# Mutating a nanobody against ribosomal protein YlxQ

The target is ribosomal protein YlxQ, a small bacterial protein. The nanobody's site on it spans two helices, the neighbouring strands and loops, and the C-terminal tail.

Target sequence: MPEKNEKWHSLLGLARRAGKVVSGEETVLRAIREQKARVVIMSADASDRTKKTVNDKCNFYKVPIFEASERVTLGQAIGQPPRVLIAVTDSGFAGKLIEWLGPSTRG

Starting nanobody: EVQLVESGGGLVQPGGSLTLSCAASGFTIIPYNMAWYRQAPGKKRELVAYISYNGATFYMKSVKGRFTISRDNAKNSVYLQMNSLRAEDTAVYYCAAQPKFTGLSYWGQGTLVTVSS

Backbone model:
């Protein structure tokens, strides 16, 4: 059975190829402010300063955020160098990501 | 004992409204992301609406503009206001809680919503 991380990483790759992903701190923060980000994924290895800044912005602008994976793995999932921040800008892809990253159907 | 208990389901005419409630006991919902899922007969359980621990919301396209998820941390409860109901909204609705950090997710037993004339 592939790990949970592998399945939603593949979904990120599909979203990237569909043009529905932005990455990089400045670009993701802009997408949050402009209400274009439907869900944000932040790598678990982000610095404490980055975690605070991004969480504060997502809280203020009411954008869902998940802390998951590592920057190298996130970058690989979207065919890019290491990425600490990814925003998905399409509601369809975002919903599927929330289903994978949200409440587990197995205990 | 940890429980999520849904209520408010029932039979309603198309175009009508219902409010679903989800009361949590045995834990506080404050550090939890909360969601409503639904499962129609013969179909997979699907996300309906999501509300994070910090109040951020997300709605599936089929319900956006018609359904509103909210949380009341003081009452340890989550709600789903369903307006403009359609036959395709007929399903068992489940409340779910996911911890902000690593931990077990919790599910309620569900409440039936039937939209029929």
């Amino acid at each position: 059975m592939p790990e949970k991380n592998e399945k939603w990483h593949s979904l990120l790759g599909l979203a990237r190829r569909a043009g529905k992903v932005v990455s990089g701190e400045e670009t993701v923060l802009r997408a949050i402010r402009e209400q274009k980000a439907r869900v944000v994924i932040m790598s678990a290895d982000a610095s404490d300063r980055t975690k605070k800044t991004v969480n504060d912005k997502c809280n203020f602008y009411k954008v869902p955020i998940f802390e998951a994976s590592e920057r190298v793995t996130l970058g690989q999932a979207i065919g890019q160098p290491p990425r600490v921040l990814i925003a998905v800008t399409d509601s369809g892809f975002a919903g599927k990501l929330i289903e994978w990253l949200g409440p587990s159907t197995r205990g | 004992e940890v429980q999520l208990v849904e209520s408010g389901g029932g039979l309603v005419q198309p175009g009508g409204s219902l409010t679903l409630s989800c009361a949590a006991s045995g834990f506080t919902i404050i550090p939890y992301n909360m969601a409503w899922y639904r499962q129609a007969p013969g179909k997979k359980r699907e996300l309906v609406a999501y509300i994070s621990y910090n109040g951020a919301t997300f709605y599936m396209k089929s319900v956006k503009g018609r359904f509103t998820i909210s949380r009341d941390n003081a009452k340890n409860s989550v709600y789903l206001q369903m307006n403009s109901l359609r036959a395709e909204d007929t399903a068992v609705y489940y409340c779910a809680a996911q911890p902000k950090f690593t931990g077990l997710s919790y599910w309620g037993q569900g409440t039936l919503v039937t939209v029929s004339s």

All structures here are computer models, and all effects on binding are predicted from them rather than measured. Residues are numbered sequentially along each chain, without an antibody numbering scheme.

In the starting model, the nanobody's CDR2 lies against the body of the target, with Tyr50 on target Phe66 and Ile98, Ala56 on the loop from Lys62 to Pro64, and Phe58 on the helix carrying Ile98. Framework Leu47 meets the same helix. The target's tail runs past CDR3 and the framework, where nanobody Tyr37, Ala96, Gln98, Ser105 and Trp107 gather around target Pro103.

Each mutant is built from, and compared with, the best design so far, called the template. At first this is the starting nanobody.

## Ala96Trp

With Ala96Trp, in CDR3, computed binding goes down sharply. The alanine's methyl group rests against target Pro103, whereas the mutant cannot be placed on the target with confidence. A bulky indole probably takes up room that the tail needs.

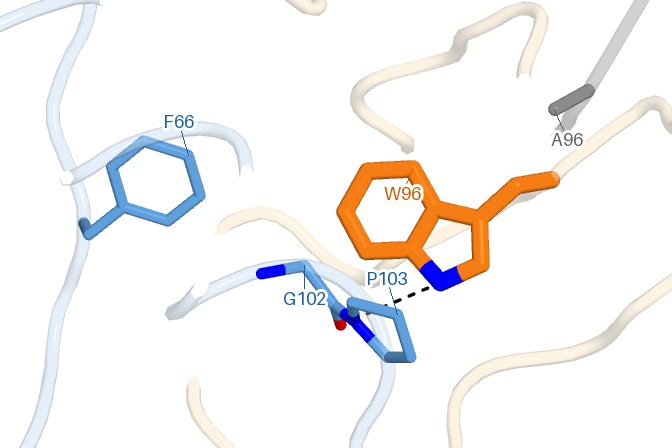
Ala96Trp near target Phe66, Gly102 and Pro103, with the old side chain in gray, the new one in orange and target residues in blue. In every panel, a dashed line is a polar contact in that particular model; the discussion ignores those that don't recur across predictions.

## Phe58Tyr

The CDR2 mutation Phe58Tyr is predicted to be highly damaging. Phenylalanine lies on a helical face formed by target Ser91, Ala94, Gly95 and Ile98, and no reliable complex emerges with tyrosine. The only addition is a hydroxyl, which may lack space or a hydrogen-bond partner on this largely nonpolar patch.

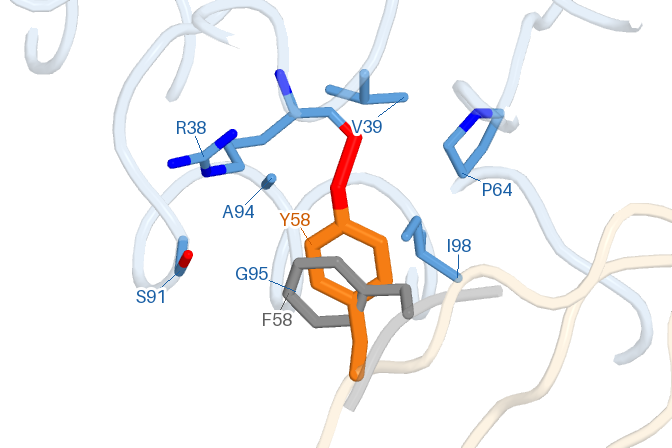
Phe58Tyr beside target Ser91, Ala94, Gly95 and Ile98.

## Ala56Val

Ala56Val, also in CDR2, is predicted to bind far worse. Alanine nestles against target Lys62, Val63 and Pro64, while the valine mutant's position is uncertain. Both side chains are hydrophobic, so the likely problem is that valine's branch does not fit so close to the loop.

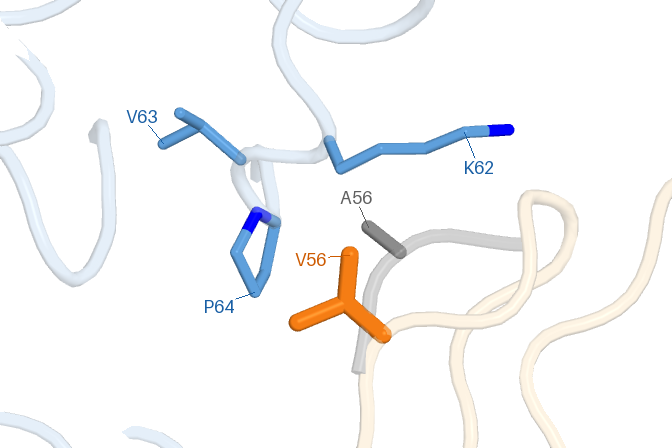
Ala56Val with target Lys62, Val63 and Pro64.

## Ala56Arg

Computed binding also falls steeply with Ala56Arg. A long, charged side chain replaces the methyl group on the target loop, and the model settles on no clear arrangement. Repulsion from target Lys62 could contribute, but excess size would explain both this result and that of valine.

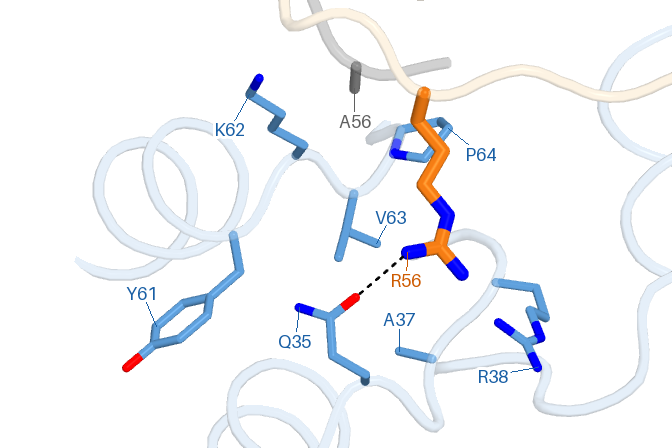
Ala56Arg among target residues including Arg38, Tyr61, Lys62 and Pro64.

## Phe58Leu

The Phe58Leu mutant is predicted to bind much worse than the template. It gives up the ring that covers target Ala94, Gly95 and their neighbours, and yields no trustworthy interface. Small residues leave a flat stretch on a helix, which probably suits an aromatic ring better than a branched aliphatic group.

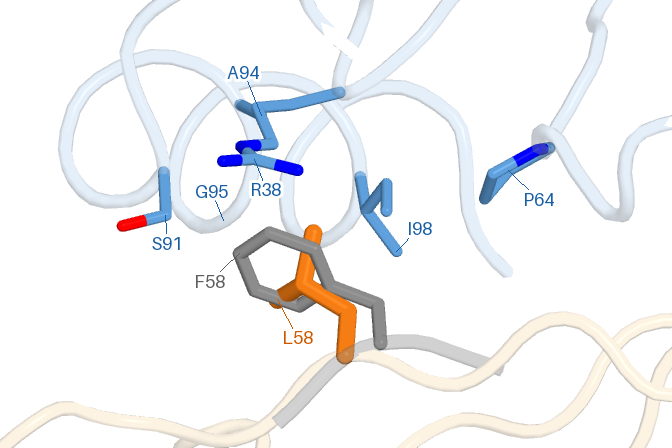
Phe58Leu facing target Ser91, Ala94, Gly95 and Ile98.

## Ser105Lys

In CDR3, Ser105Lys sends computed binding far down. The serine touches target Pro103 and Ser104 and hydrogen-bonds to the Ser104 backbone; with lysine, the contacts cannot be assigned reliably. Lysine can also donate hydrogen bonds, but its amine probably reaches too far to replace the short hydroxyl.

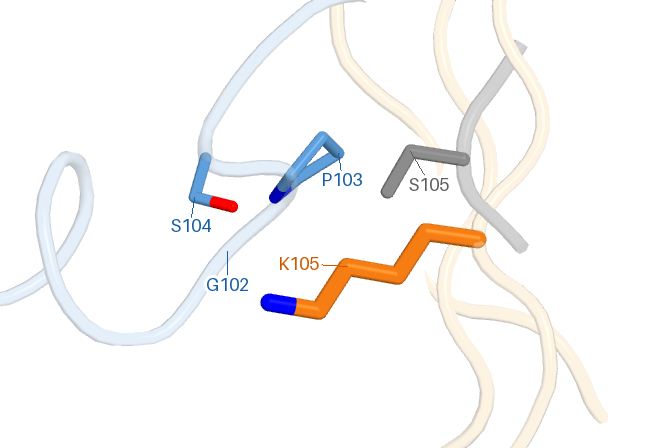
Ser105Lys next to target Gly102, Pro103 and Ser104.

## Ser105Leu

Ser105Leu is likewise predicted to be very damaging. Leucine's side chain cannot make serine's hydrogen bond to target Ser104, and the mutant has no well-defined placement. The exposed backbone of the tail seems to call for a small polar partner.

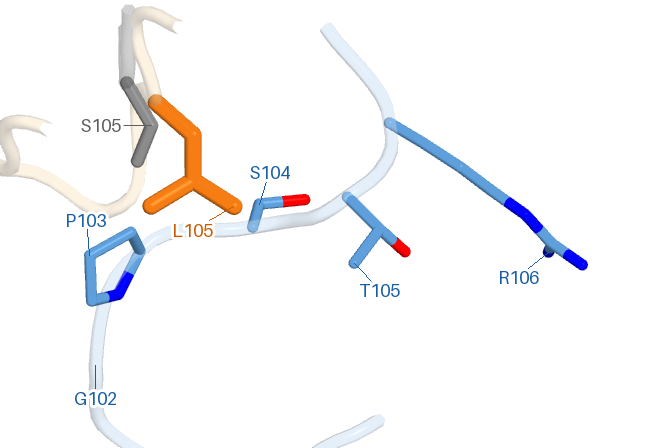
The Ser105Leu mutant laid onto the template's pose, with target residues Gly102 through Arg106.

## Gly103Lys

With Gly103Lys, in CDR3, computed binding goes up sharply. The glycine has no steady contact with the target, whereas the lysine forms a salt bridge with target Glu6 and leans on Gly107 at the end of the tail.

Contacts around target Pro103 change as well. Nanobody Ala35 and Tyr50 now touch it and Tyr37 hydrogen-bonds to its backbone, although Trp107 loses contact with it. The gain plausibly combines a new charge pair with a better-seated tail. This mutant becomes the template, so Lys103 is carried forward.

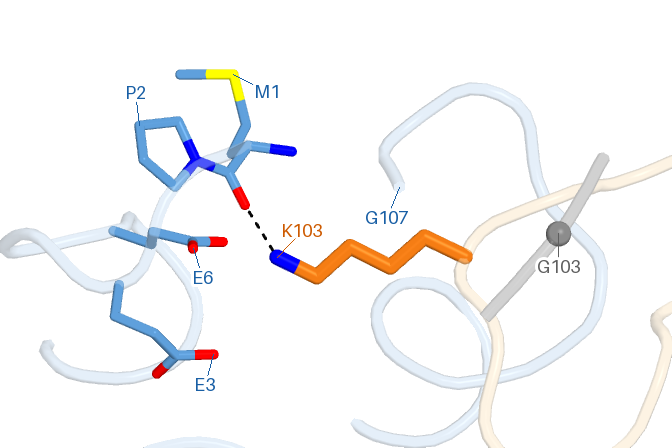
Gly103Lys, with the old nanobody laid onto the new pose, near target Glu3, Glu6 and Gly107.

## Pro99Lys

Pro99Lys, another CDR3 mutation, is predicted to be tolerated, leaving computed binding about the same. Neither residue keeps a contact with the target. Elsewhere, nanobody Tyr53 gains a hydrogen bond to target Asn59, nanobody Asn54 gains one to the backbone of target Cys58, and nanobody Phe101 meets target Asn55.

However, the contacts that Ala35, Tyr37 and Tyr50 have just gained with target Pro103 disappear. The gains and losses may simply cancel, and the template keeps Pro99.

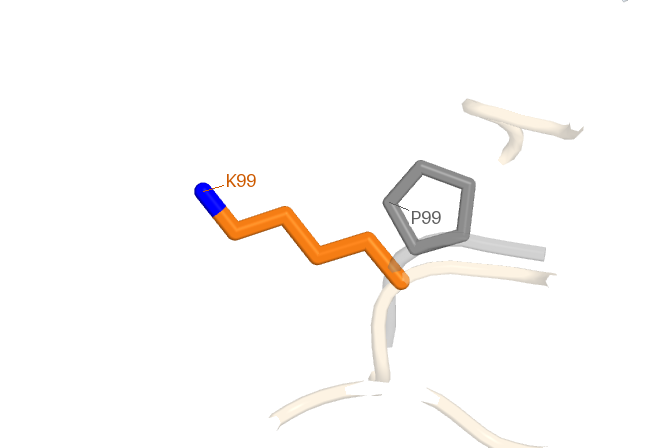
Pro99Lys, with no target residue close enough to be drawn.

## Gln98Leu

The CDR3 mutant Gln98Leu is predicted to bind far worse. Glutamine hydrogen-bonds to the backbone of target Leu101 and Gly102 and lies against Gly102 and Pro103. Leucine touches Leu101 and Gly102 but has no amide to bond with them.

The nanobody also shifts, bringing its Met60, Lys100 and Phe101 against target Gly95, Glu67 and Ala44, respectively. At target Pro103, it loses the Ala35 and Tyr50 contacts and the Tyr37 hydrogen bond. The new contacts apparently cannot make up for a looser hold on the tail.

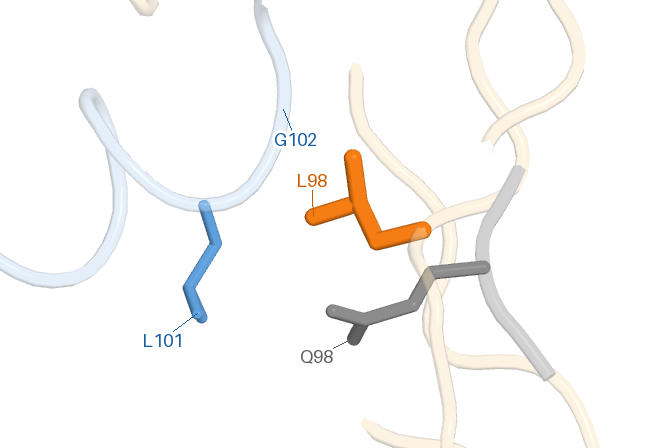
Gln98Leu, with the old nanobody laid onto the new pose, beside target Leu101 and Gly102.

## Phe58Ser

Phe58Ser brings a large drop in computed binding. Where the ring covers the target helix, serine only grazes Gly95 and Ile98. Nanobody Leu47 also loses its contact with target Ile98 and its backbone hydrogen bond to Glu99, while nanobody Tyr50 parts from target Pro64. The ring thus appears to help seat its neighbours as well as supplying hydrophobic surface.

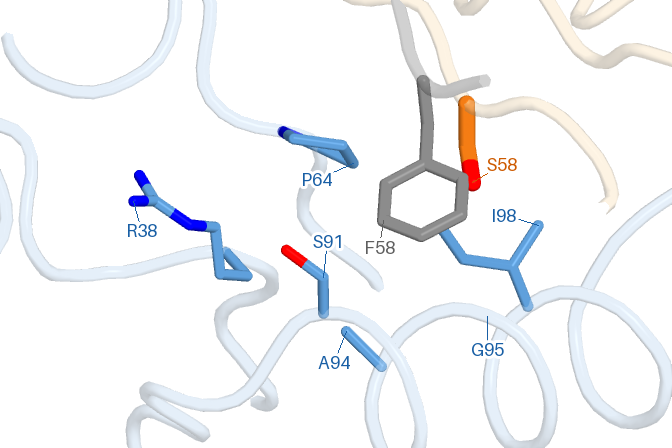
Phe58Ser opposite target Ser91, Ala94, Gly95 and Ile98.

## Gln98Ser

Gln98Ser is predicted to be severely damaging. Serine still touches target Pro103, but the hydrogen bonds to the Leu101 and Gly102 backbone are gone. Taken with the leucine mutant, this suggests that the position needs both polarity and reach, and that each replacement offers only part of that.

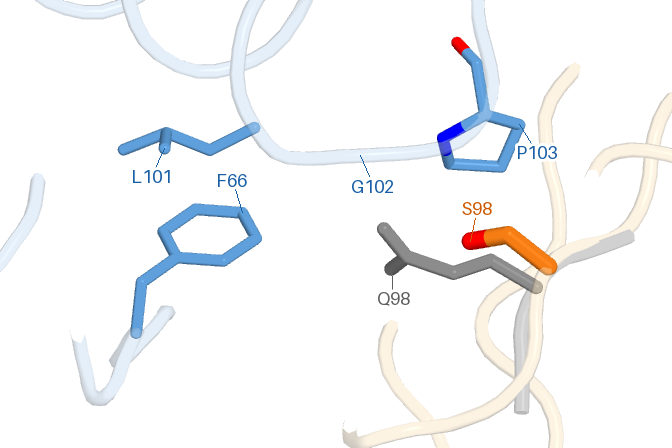
Gln98Ser with target Phe66, Leu101, Gly102 and Pro103.

## Tyr50Trp

Computed binding goes down a long way with Tyr50Trp in CDR2. In the template, tyrosine links target Pro64, Phe66 and Ile98 to Pro103 in the tail. Tryptophan keeps the contacts on the target's body but loses Pro103.

In addition, nanobody Ala35 leaves target Pro103, nanobody Leu47 leaves target Ile98, and nanobody Ser105 loses its hydrogen bond to the tail. The larger ring may be wedging apart a closely fitted junction.

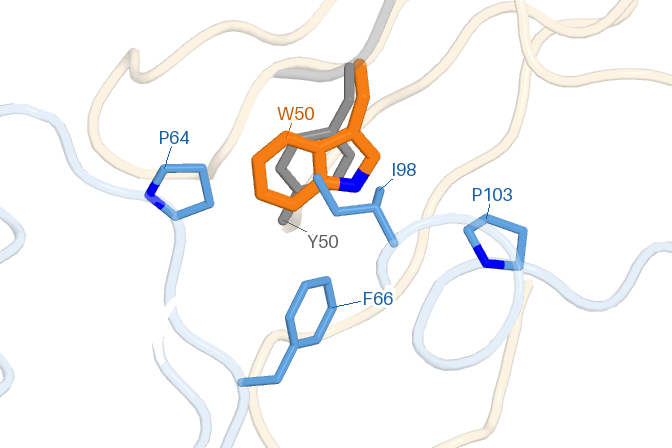
Tyr50Trp amid target Pro64, Phe66, Ile98 and Pro103.

## Asn33Tyr

The CDR1 mutant Asn33Tyr is predicted to bind much worse. In the template, asparagine sits against target Pro103, but tyrosine gives no dependable model of the complex. Aromatic rings often stack well on proline, yet this proline is already surrounded and there may be no room for another ring.

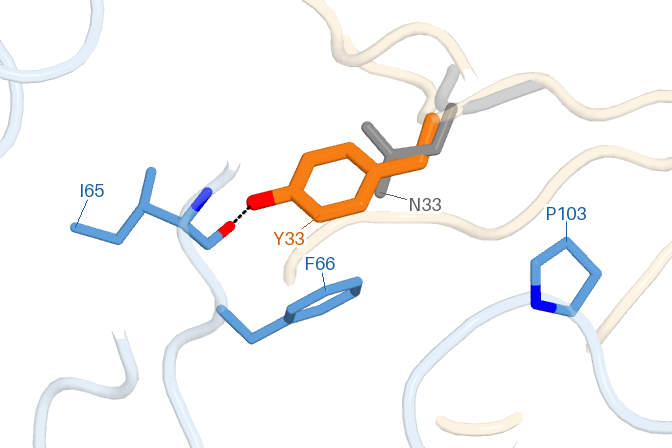
Asn33Tyr near target Ile65, Phe66 and Pro103.

## Asn33Phe

Asn33Phe also lowers computed binding greatly. The mutant's placement is too uncertain to show what replaces asparagine's contact with target Pro103. Since omitting tyrosine's hydroxyl does not help, the likelier cause is the bulk of the ring or the loss of the amide.

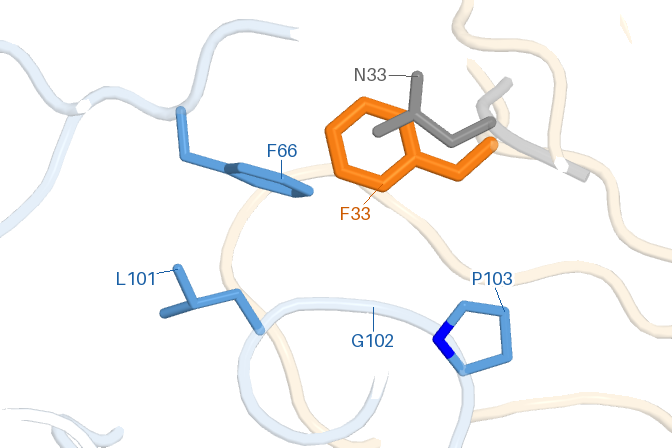
Asn33Phe near target Phe66, Leu101, Gly102 and Pro103.

## Ser105Glu

Ser105Glu is predicted to do heavy damage. It removes the hydroxyl that bonds to the backbone of target Ser104, and no convincing complex results. Positive, nonpolar and negative replacements all fare badly here, which points to serine's size and hydrogen bonding more than to charge.

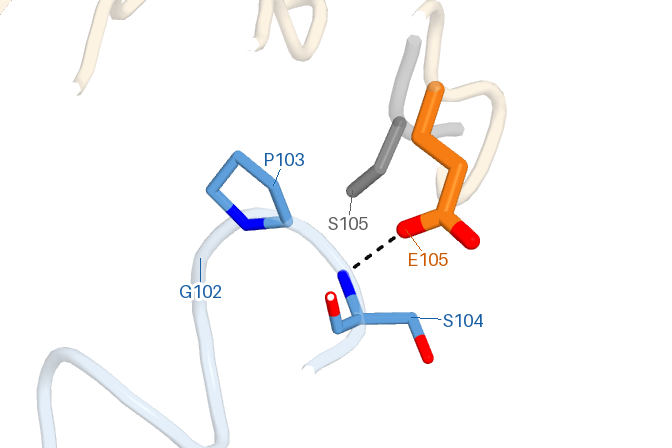
Ser105Glu alongside target Gly102, Pro103 and Ser104.

## Ser52Gly

The CDR2 mutant Ser52Gly is predicted to bind better. Neither serine nor glycine makes a lasting contact with the target, so direct contacts do not explain the result. Nearby, however, nanobody Asn54 gains a hydrogen bond to the backbone of target Val63. Glycine allows backbone angles that other residues disfavor, and may let CDR2 settle against the target loop. This mutant becomes the template.

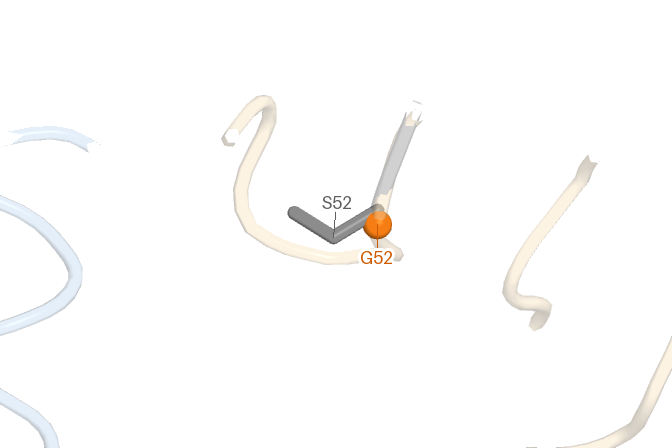
Ser52Gly, with no target residue near enough to appear.

## The resulting design

The best design overall is Ser52Gly/Gly103Lys. It is predicted to bind far better than the starting nanobody, and its interface is modelled with confidence.

Final nanobody: EVQLVESGGGLVQPGGSLTLSCAASGFTIIPYNMAWYRQAPGKKRELVAYIGYNGATFYMKSVKGRFTISRDNAKNSVYLQMNSLRAEDTAVYYCAAQPKFTKLSYWGQGTLVTVSS

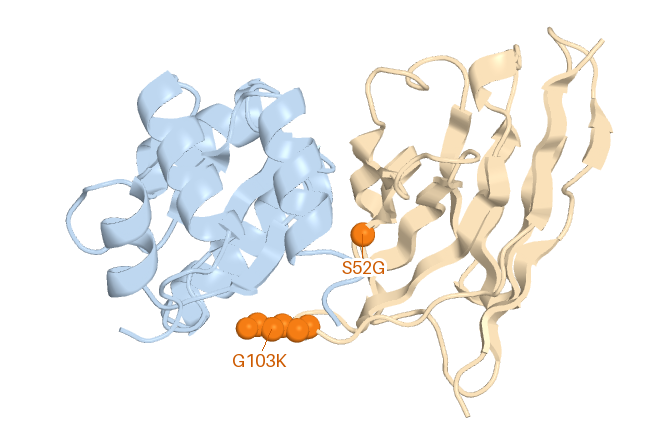
The whole Ser52Gly/Gly103Lys complex, with the target in pale blue, the nanobody in pale orange and the changed residues as orange spheres.

## What YlxQ wants from a binder

The predictions favor a binder that closely surrounds target Pro103 and hydrogen-bonds to the backbone of the tail. In this nanobody, Asn33, Ala35, Tyr37 and Tyr50 enclose the proline, while Tyr37, Gln98 and Ser105 supply the bonds. Position 98 does best with glutamine's long polar side chain, position 105 with serine's short one, and position 96 with a small residue.

On the target's body, the models prefer an unsubstituted phenyl ring at nanobody position 58, tyrosine over tryptophan at 50, and a compact alanine at 56. They also favor lysine at nanobody position 103, within reach of target Glu6, and glycine at 52, possibly for its backbone freedom. Both predicted gains arise at positions that previously have no steady target contact.

The changes to avoid, according to these predictions, are added bulk at nanobody positions 33, 50, 56, 96 and 105, loss of the side-chain hydrogen bonds to the tail, and even conservative replacement of Phe58.